# Minibinder changes against an AhpC/TSA domain protein

The target was an alkyl hydroperoxide reductase subunit C/thiol specific antioxidant domain-containing protein from ecological metagenomes.

Target sequence: MILYVNEGAGCGSCTQQMALIEQEPGFAAAGITVLPIVMNTAAQIQPDLDRFGVTTPYLLDDGTVSKAYDTLDKGMHPGLPGHGFVLIDADGNQVWEGNYPSMWLDPAELLNEATSRL

Starting binder: DLLMELKKILKEVAKEYSDEYSFKDDGYTLETKKYKSIKQFRIIHKDGDSIFIKGFEKKNGDLDPYVESPSVREVEVPLDNIREYVKNLINQ

Folding the sequences together gives this model.
């Protein structure tokens, strides 16, 4: 599983990133779920999802998930560029993380990071 | 078409500032019910920061360009203004 934690509503680059991940067939072929996570209400994020044609359900974090991953040795903080990925293996262990201040990661590169470690 | 005009303008801007910036067409195209295509272009600073320029092409061929950067929340910038807007972001 890949957790994609991003800034959410108002970050067009963040939502386009997820739309392009949805178009990468390699994730489904490898049995890898990519879960987008934002600290927004449904009303706040839905216009952005509609705009880019994102159909993957978002996890609407109230802060609980962000806090849990800070305690799981992830280093992901409020105030980072908001473009982070966490790879979780079948045992529930974090085996990789990436932070991308450029606000872009090619979906093929993300897939390679995941498949090379699972 | 207007997406190709946008791309040309962005390549010219990146070339003008080639000491520190490069142009990237990320090569992906989205299609939605509303948009014939959505393209992502970037003007990338050598330190890794990017100015994102998104071209939202409507089914009728009209283009709505948008700009986003670390310093600017995403905003619509008409094609006629895009060159000066991006140059101003570079020169901040």
């Amino acid at each position: 599983m890949i957790l994609y934690v991003n800034e959410g509503a108002g970050c067009g680059s963040c939502t386009q990133q997820m739309a392009l991940i949805e178009q990468e067939p390699g994730f489904a072929a490898a049995g890898i779920t990519v879960l987008p996570i934002v600290m927004n209400t449904a009303a706040q994020i839905q216009p952005d999802l509609d705009r880019f044609g994102v159909t993957t359900p978002y996890l609407l974090d109230d802060g609980t998930v962000s806090k849990a991953y800070d305690t799981l040795d992830k280093g992901m903080h409020p105030g980072l560029p908001g473009h982070g990925f966490v790879l979780i293996d079948a045992d529930g262990n974090q085996v990789w993380e990436g932070n991308y201040p450029s606000m872009w990661l090619d979906p093929a590169e993300l897939l390679n990071e995941a498949t090379s470690r699972l | 078409d207007l997406l190709m005009e946008l791309k040309k303008i962005l390549k010219e801007v990146a070339k003008e500032y080639s000491d520190e910036y490069s142009f990237k067409d990320d090569g992906y195209t989205l299609e939605t019910k509303k948009y014939k295509s959505i393209k992502q272009f970037r003007i990338i600073h050598k330190d890794g920061d990017s100015i994102f320029i998104k071209g939202f092409e409507k089914k009728n061929g009209d283009l709505d360009p948008y700009v986003e950067s670390p310093s600017v929340r995403e905003v619509e910038v008409p094609l006629d203004n895009i060159r000066e807007y991006v140059k101003n972001l570079i020169n901040q």

All structures and binding effects described here were computed, and none were measured.

## Around the target's Ser13 and Gln16

Round 1 combined T32V and K54R, which were predicted to weaken binding greatly. In the starting binder, Thr32 had rested on target Phe52, while Lys54 lay against target Gly12, Ser13, Gln16 and Phe52 and hydrogen-bonded to Ser13. The variant could not be placed reliably on the target, so its contacts offered no explanation. The starting design remained the parent.

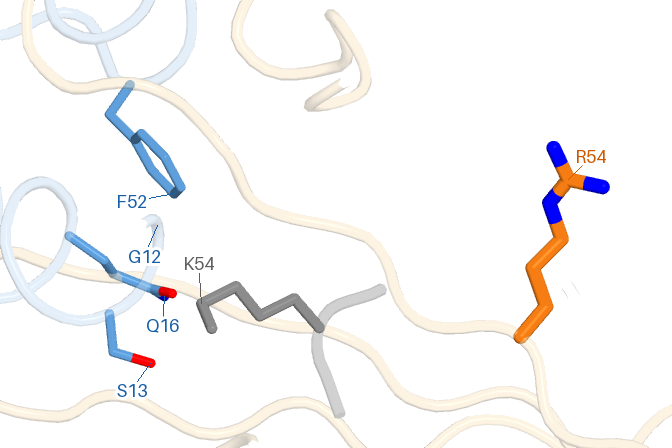
K54R, overlaid on the earlier design's pose, by target Gly12, Ser13, Gln16 and Phe52 (old side chain gray, new orange, target blue). Throughout, dashed lines are the polar contacts of just the one model drawn; a bond that most other predictions lack is treated as absent in the text.

In round 2, E68Q was predicted to weaken binding and was dropped. Glu68, on the binder's fourth strand, had hydrogen-bonded to the backbone of target Gly12 and Ser13 and to the Ser13 side chain. Glutamine kept the Gly12 bond and a contact with target Cys11 but lost the bonds to Ser13, which may account for the result.

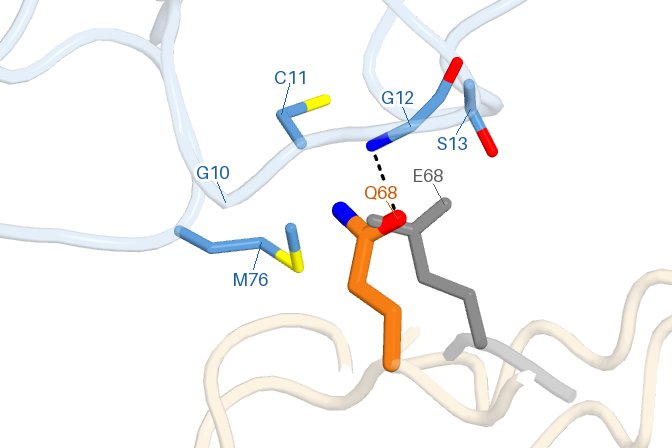
E68Q with target Gly10, Cys11, Gly12, Ser13 and Met76.

L30Y, in round 3, left predicted binding about the same and was not kept. In this binder loop, leucine had touched target Gln16, Ala19, Leu20 and Gln23. Tyrosine added a hydrogen bond to the target's Phe52 backbone but gave up Gln16, and binder Asp26, Tyr28 and Thr32 also lost contacts. Gains and losses may have cancelled.

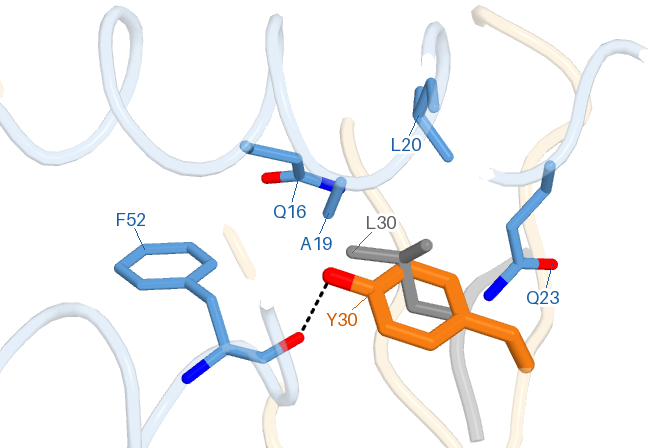
L30Y with target Gln16, Ala19, Leu20, Gln23 and Phe52.

Round 4 paired Q40M with K54F. Together they were predicted to strengthen binding, and the variant became the parent. On the second strand, Met40 kept glutamine's contacts with target Gln16 and Trp104 and also reached Ser13. On the third, Phe54 covered the same patch as lysine, including target Phe52, without the Ser13 hydrogen bond. Nonpolar side chains plausibly suited a surface bordered by aromatic rings, although neither change was tested alone.

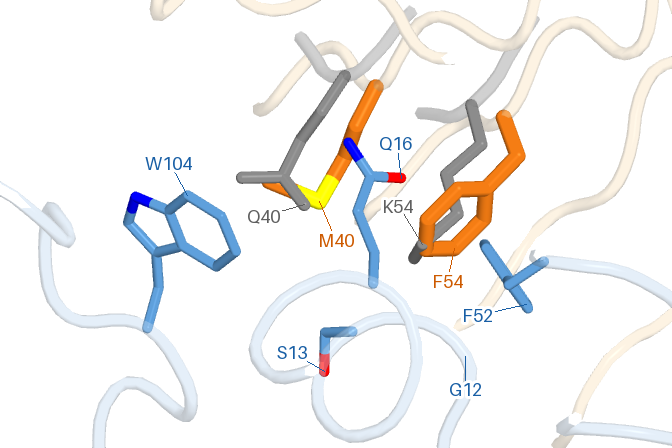
K54F and Q40M with target Gly12, Ser13, Gln16, Phe52 and Trp104.

## The target's Leu20 and Trp104 patch

Round 5 tried L30I, with no appreciable effect on predicted binding, and the parent kept leucine. Isoleucine met the same target residues, Gln16, Ala19 and Leu20, suggesting that moving the branch of an aliphatic side chain mattered little here.

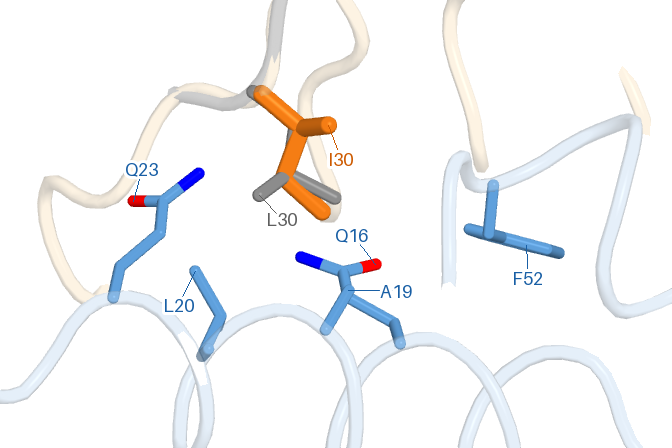
L30I with target Gln16, Ala19, Leu20, Gln23 and Phe52.

Round 6 returned to L30Y, which was predicted to strengthen binding and was carried forward. Tyrosine kept all of leucine's contacts, including target Gln16, extended to Gln23, and hydrogen-bonded to the target's Phe52 backbone. Binder Tyr66 and Glu74 gained contacts too. The difference from round 3 suggested that the ring and its hydroxyl paid off only when the surroundings, now including binder Met40 and Phe54, accommodated them.

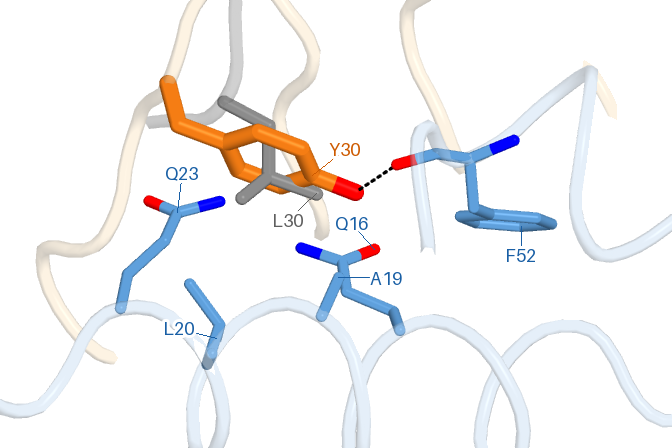
L30Y among target Gln16, Ala19, Leu20, Gln23 and Phe52.

D26L followed in round 7 and was predicted to weaken binding, so it was discarded. Asp26, in a binder loop, had only grazed target Trp104, whereas leucine sat against it. However, binder Met40 and Arg42 came away from that tryptophan, and Tyr28 from target Pro107. The new hydrophobic contact apparently cost more than it supplied.

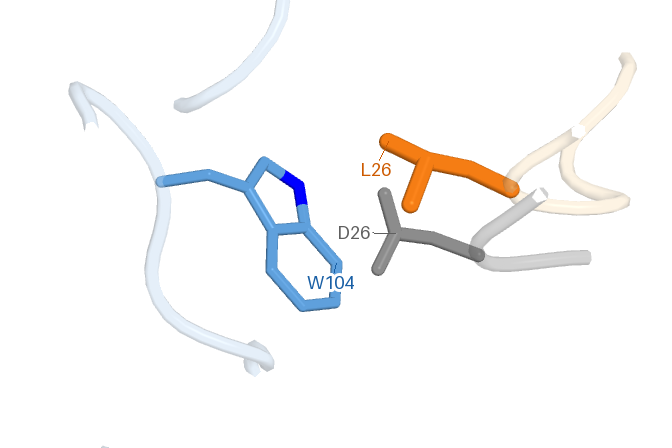
D26L with target Trp104.

Weaker binding was also predicted for R42K in round 8, and the parent was retained. Arg42, on the second strand, had lain against target Trp104, while lysine merely brushed it and Ser102. Binder Met40 and Tyr28 lost contacts as well. Arginine's flat guanidinium group can stack on an aromatic ring, which may explain why keeping the charge was not enough.

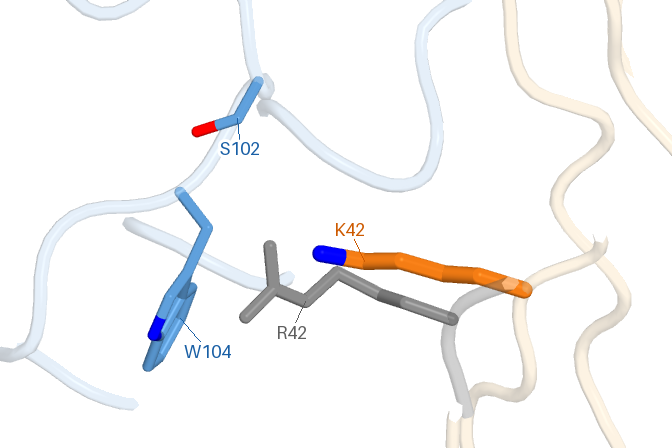
R42K with target Ser102 and Trp104.

## Along the target's Gly10 to Gln16 stretch

Round 9 made F52Y and F54N on the third strand, leaving predicted binding essentially level, and neither was adopted. Binder Phe52 had touched target Ser13 and Met103. Tyrosine traded Met103 for Trp104 and hydrogen-bonded to the target's Ser102 backbone. Asn54 replaced phenylalanine's broad packing with a hydrogen bond to target Gln16. The polar gains may have offset the lost packing.

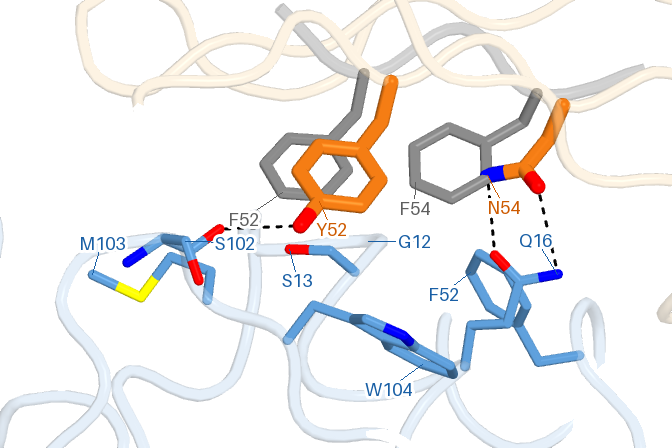
F52Y and F54N with target Gly12, Ser13, Gln16, Phe52, Ser102, Met103 and Trp104.

In round 10, M40K and E68Y were predicted to weaken binding sharply and were set aside. Lys40 hydrogen-bonded to target Ser13 and Gln16 but lacked methionine's contact with Trp104. Tyr68 reached target Glu7, Gly10 and His77, abandoning glutamate's hydrogen bonds to Gly12 and Ser13. Either loss could have mattered, and the new contacts did not appear to compensate.

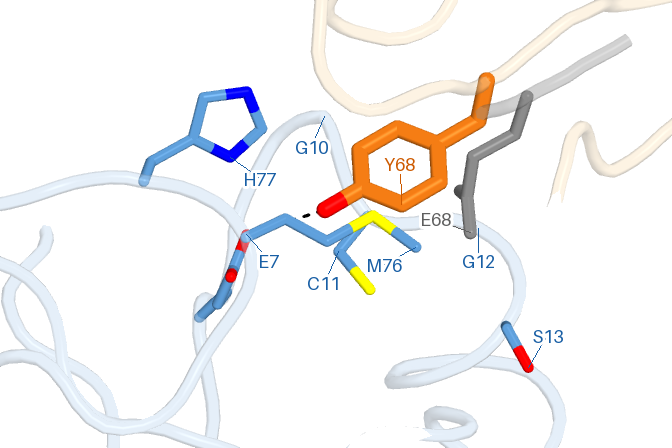
E68Y with target Glu7, Gly10, Cys11, Gly12, Ser13, Met76 and His77.

F52M and E74S, in round 11, were together predicted to weaken binding, so the parent stood. Met52 touched target Ser13 and Met103, as phenylalanine had. In a binder loop, Ser74 kept the backbone hydrogen bond to target Gly10 but lost glutamate's salt bridge to Arg51 and its contact with target Phe52. The missing charge pair was a plausible cause, though the methionine may have contributed.

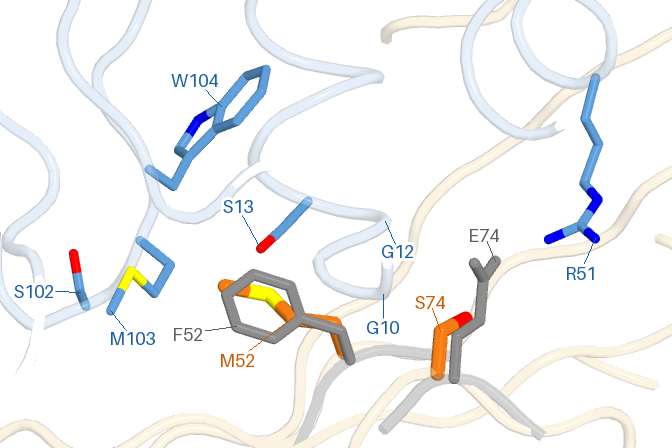
F52M and E74S with target Gly10, Gly12, Ser13, Arg51, Ser102, Met103 and Trp104.

Round 12 revisited E68Q, which was predicted to strengthen binding and gave the next parent. Unlike in round 2, glutamine preserved glutamate's hydrogen bonds to both target Gly12 and Ser13, though it lost contact with Met76. Binder Tyr30 also gained a hydrogen bond to target Gln16. A neutral amide is cheaper to bury than a carboxylate, so it may have helped once those bonds stayed intact.

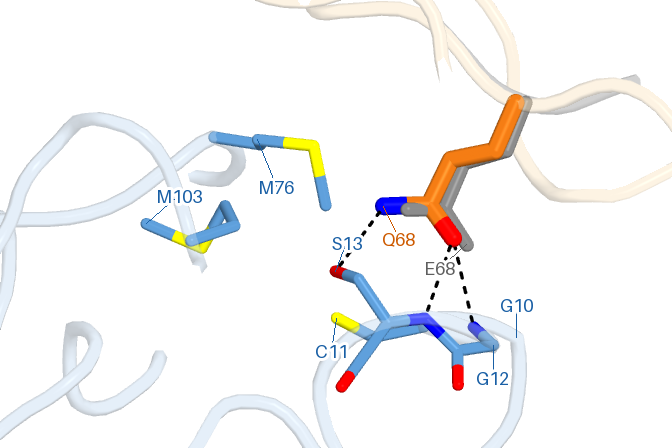
E68Q with target Gly10, Cys11, Gly12, Ser13, Met76 and Met103.

For F54T with E74V in round 13, the prediction was much weaker binding, and both were dropped. Thr54 exchanged the ring's packing for a hydrogen bond to target Gln16. Val74 touched target Gly10 and Gly12 but could not form the salt bridge to Arg51. A similar exchange at binder position 54 had been tolerated alongside F52Y, which cast suspicion on the lost salt bridge without isolating it.

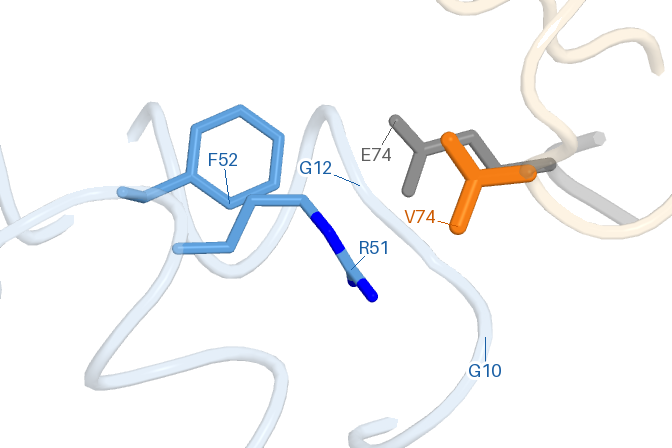
E74V with target Gly10, Gly12, Arg51 and Phe52.

## The target's Arg51 and Phe52 and the adjoining surface

Round 14 combined Y30L and F56M, which were predicted to weaken binding substantially and were not kept. Leu30 lost tyrosine's hydrogen bonds to target Gln16 and the Phe52 backbone, along with the Gln23 contact. Met56, on the third strand, still met target Arg51 and Phe52, but without a flat ring. Undoing round 6 probably contributed, while methionine's share was unclear.

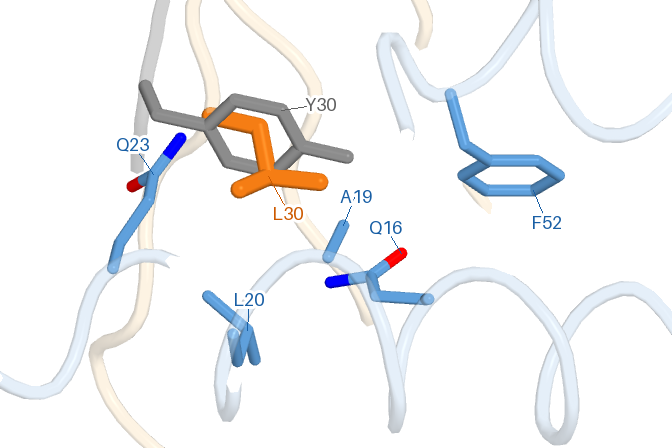
Y30L with target Gln16, Ala19, Leu20, Gln23 and Phe52.

In round 15, Y35L and I38V were predicted to weaken binding, leaving the parent in place. Binder loop position 35 only skimmed target Arg51 with either residue. On the second strand, Val38 touched target Phe52 as isoleucine had, and binder Tyr30 lost its hydrogen bond to target Gln16. The smaller side chains may have fitted more loosely, but the contacts gave no clear answer.

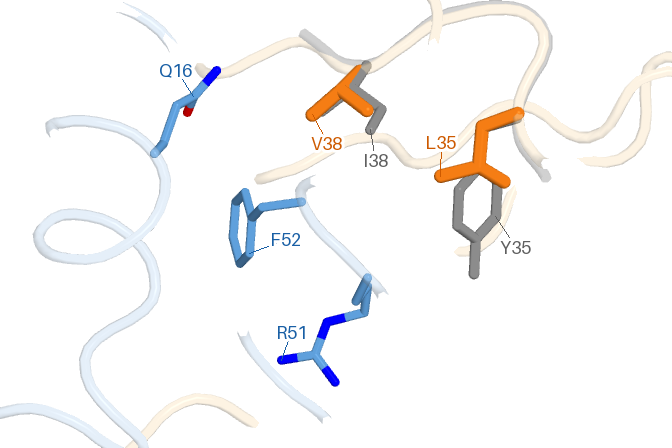
I38V and Y35L with target Gln16, Arg51 and Phe52.

Round 16 tested F56W alone. It was predicted to weaken binding markedly and was discarded. Tryptophan lay against target Arg51 and Phe52 just as phenylalanine had, but binder Tyr66 lost its contact with Arg51. The larger ring may have crowded its neighbour, although that shift hardly explained so large an effect.

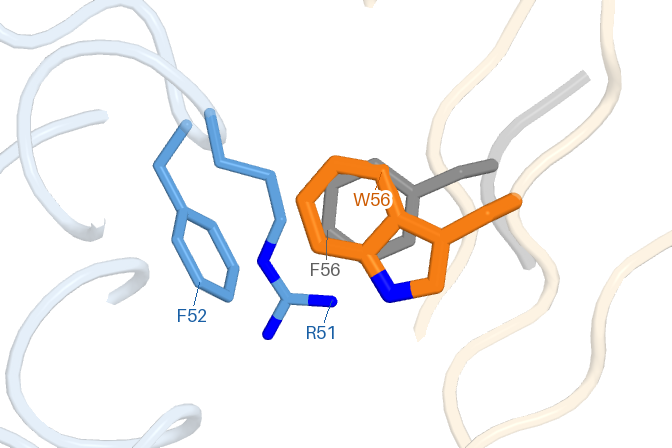
F56W with target Arg51 and Phe52.

## Beside the target's Cys11

Q68R, in round 17, was predicted to weaken binding severely and was not adopted. Arginine formed a salt bridge with target Glu7 and a hydrogen bond to the Gly10 backbone, but lost glutamine's bonds to Gly12 and Ser13. Binder Glu74 also lost its backbone bond to target Gly10. Like tyrosine in round 10, arginine seemed too long for this site.

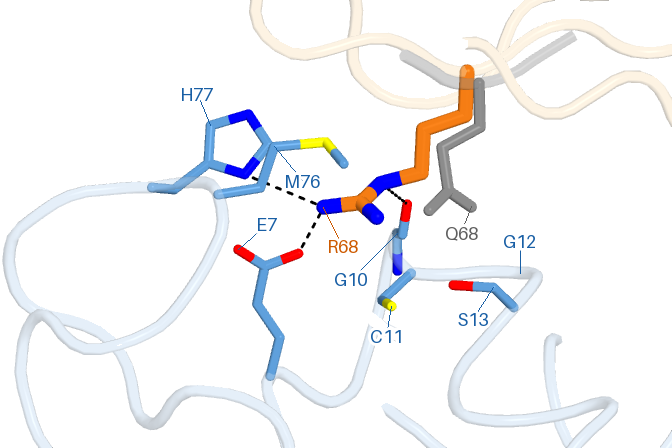
Q68R with target Glu7, Gly10, Cys11, Gly12, Ser13, Met76 and His77.

## The whole interface

The best design came from round 12 and carried L30Y, Q40M, K54F and E68Q. Its interface was modelled with confidence, and it was predicted to bind much more strongly than the starting binder.

Final binder: DLLMELKKILKEVAKEYSDEYSFKDDGYTYETKKYKSIKMFRIIHKDGDSIFIFGFEKKNGDLDPYVQSPSVREVEVPLDNIREYVKNLINQ

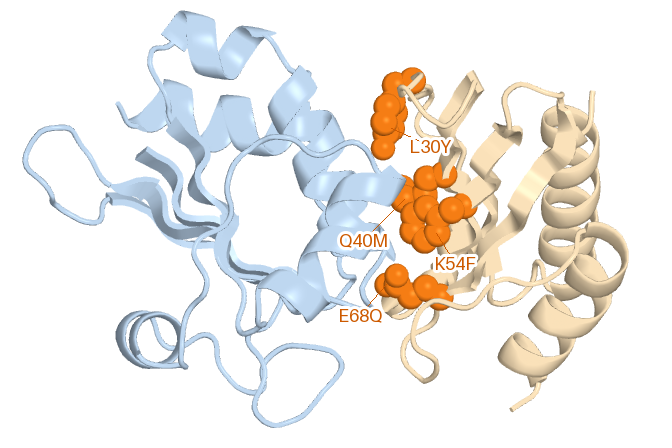
The final complex, with the target pale blue, the binder pale orange and side chains that differ from the start as orange spheres.

The predictions favored a binder that covered the target's aromatic residues while meeting its exposed backbone with well-placed polar groups. Around target Phe52 and Arg51, that meant Ile38, Phe54, Phe56 and Tyr66 on the binder, with Glu74 supplying a salt bridge to Arg51. Target Trp104 was covered by binder Met40, Arg42 and Phe52, while binder Tyr28 lay against target Leu20 and Pro107 and hydrogen-bonded to Asp106. Some of these preferences rested on paired changes, and binder Tyr28 and Tyr66 were never varied.

At binder position 30, the predictions favored a tyrosine spanning target Gln16 to Gln23 and reaching the Phe52 backbone. At position 68, they favored a glutamine hydrogen-bonded to target Gly12 and Ser13. Both helped only after other changes were in place, so a change that fails on one parent can be worth repeating on another.

The predictions disfavored binder leucine at 26, lysine at 42, tryptophan at 56 and arginine at 68, as well as the paired changes that removed Glu74 or put tyrosine at 68. New contacts generally did not help when they displaced those at target Gly12, Ser13, Arg51 or Trp104.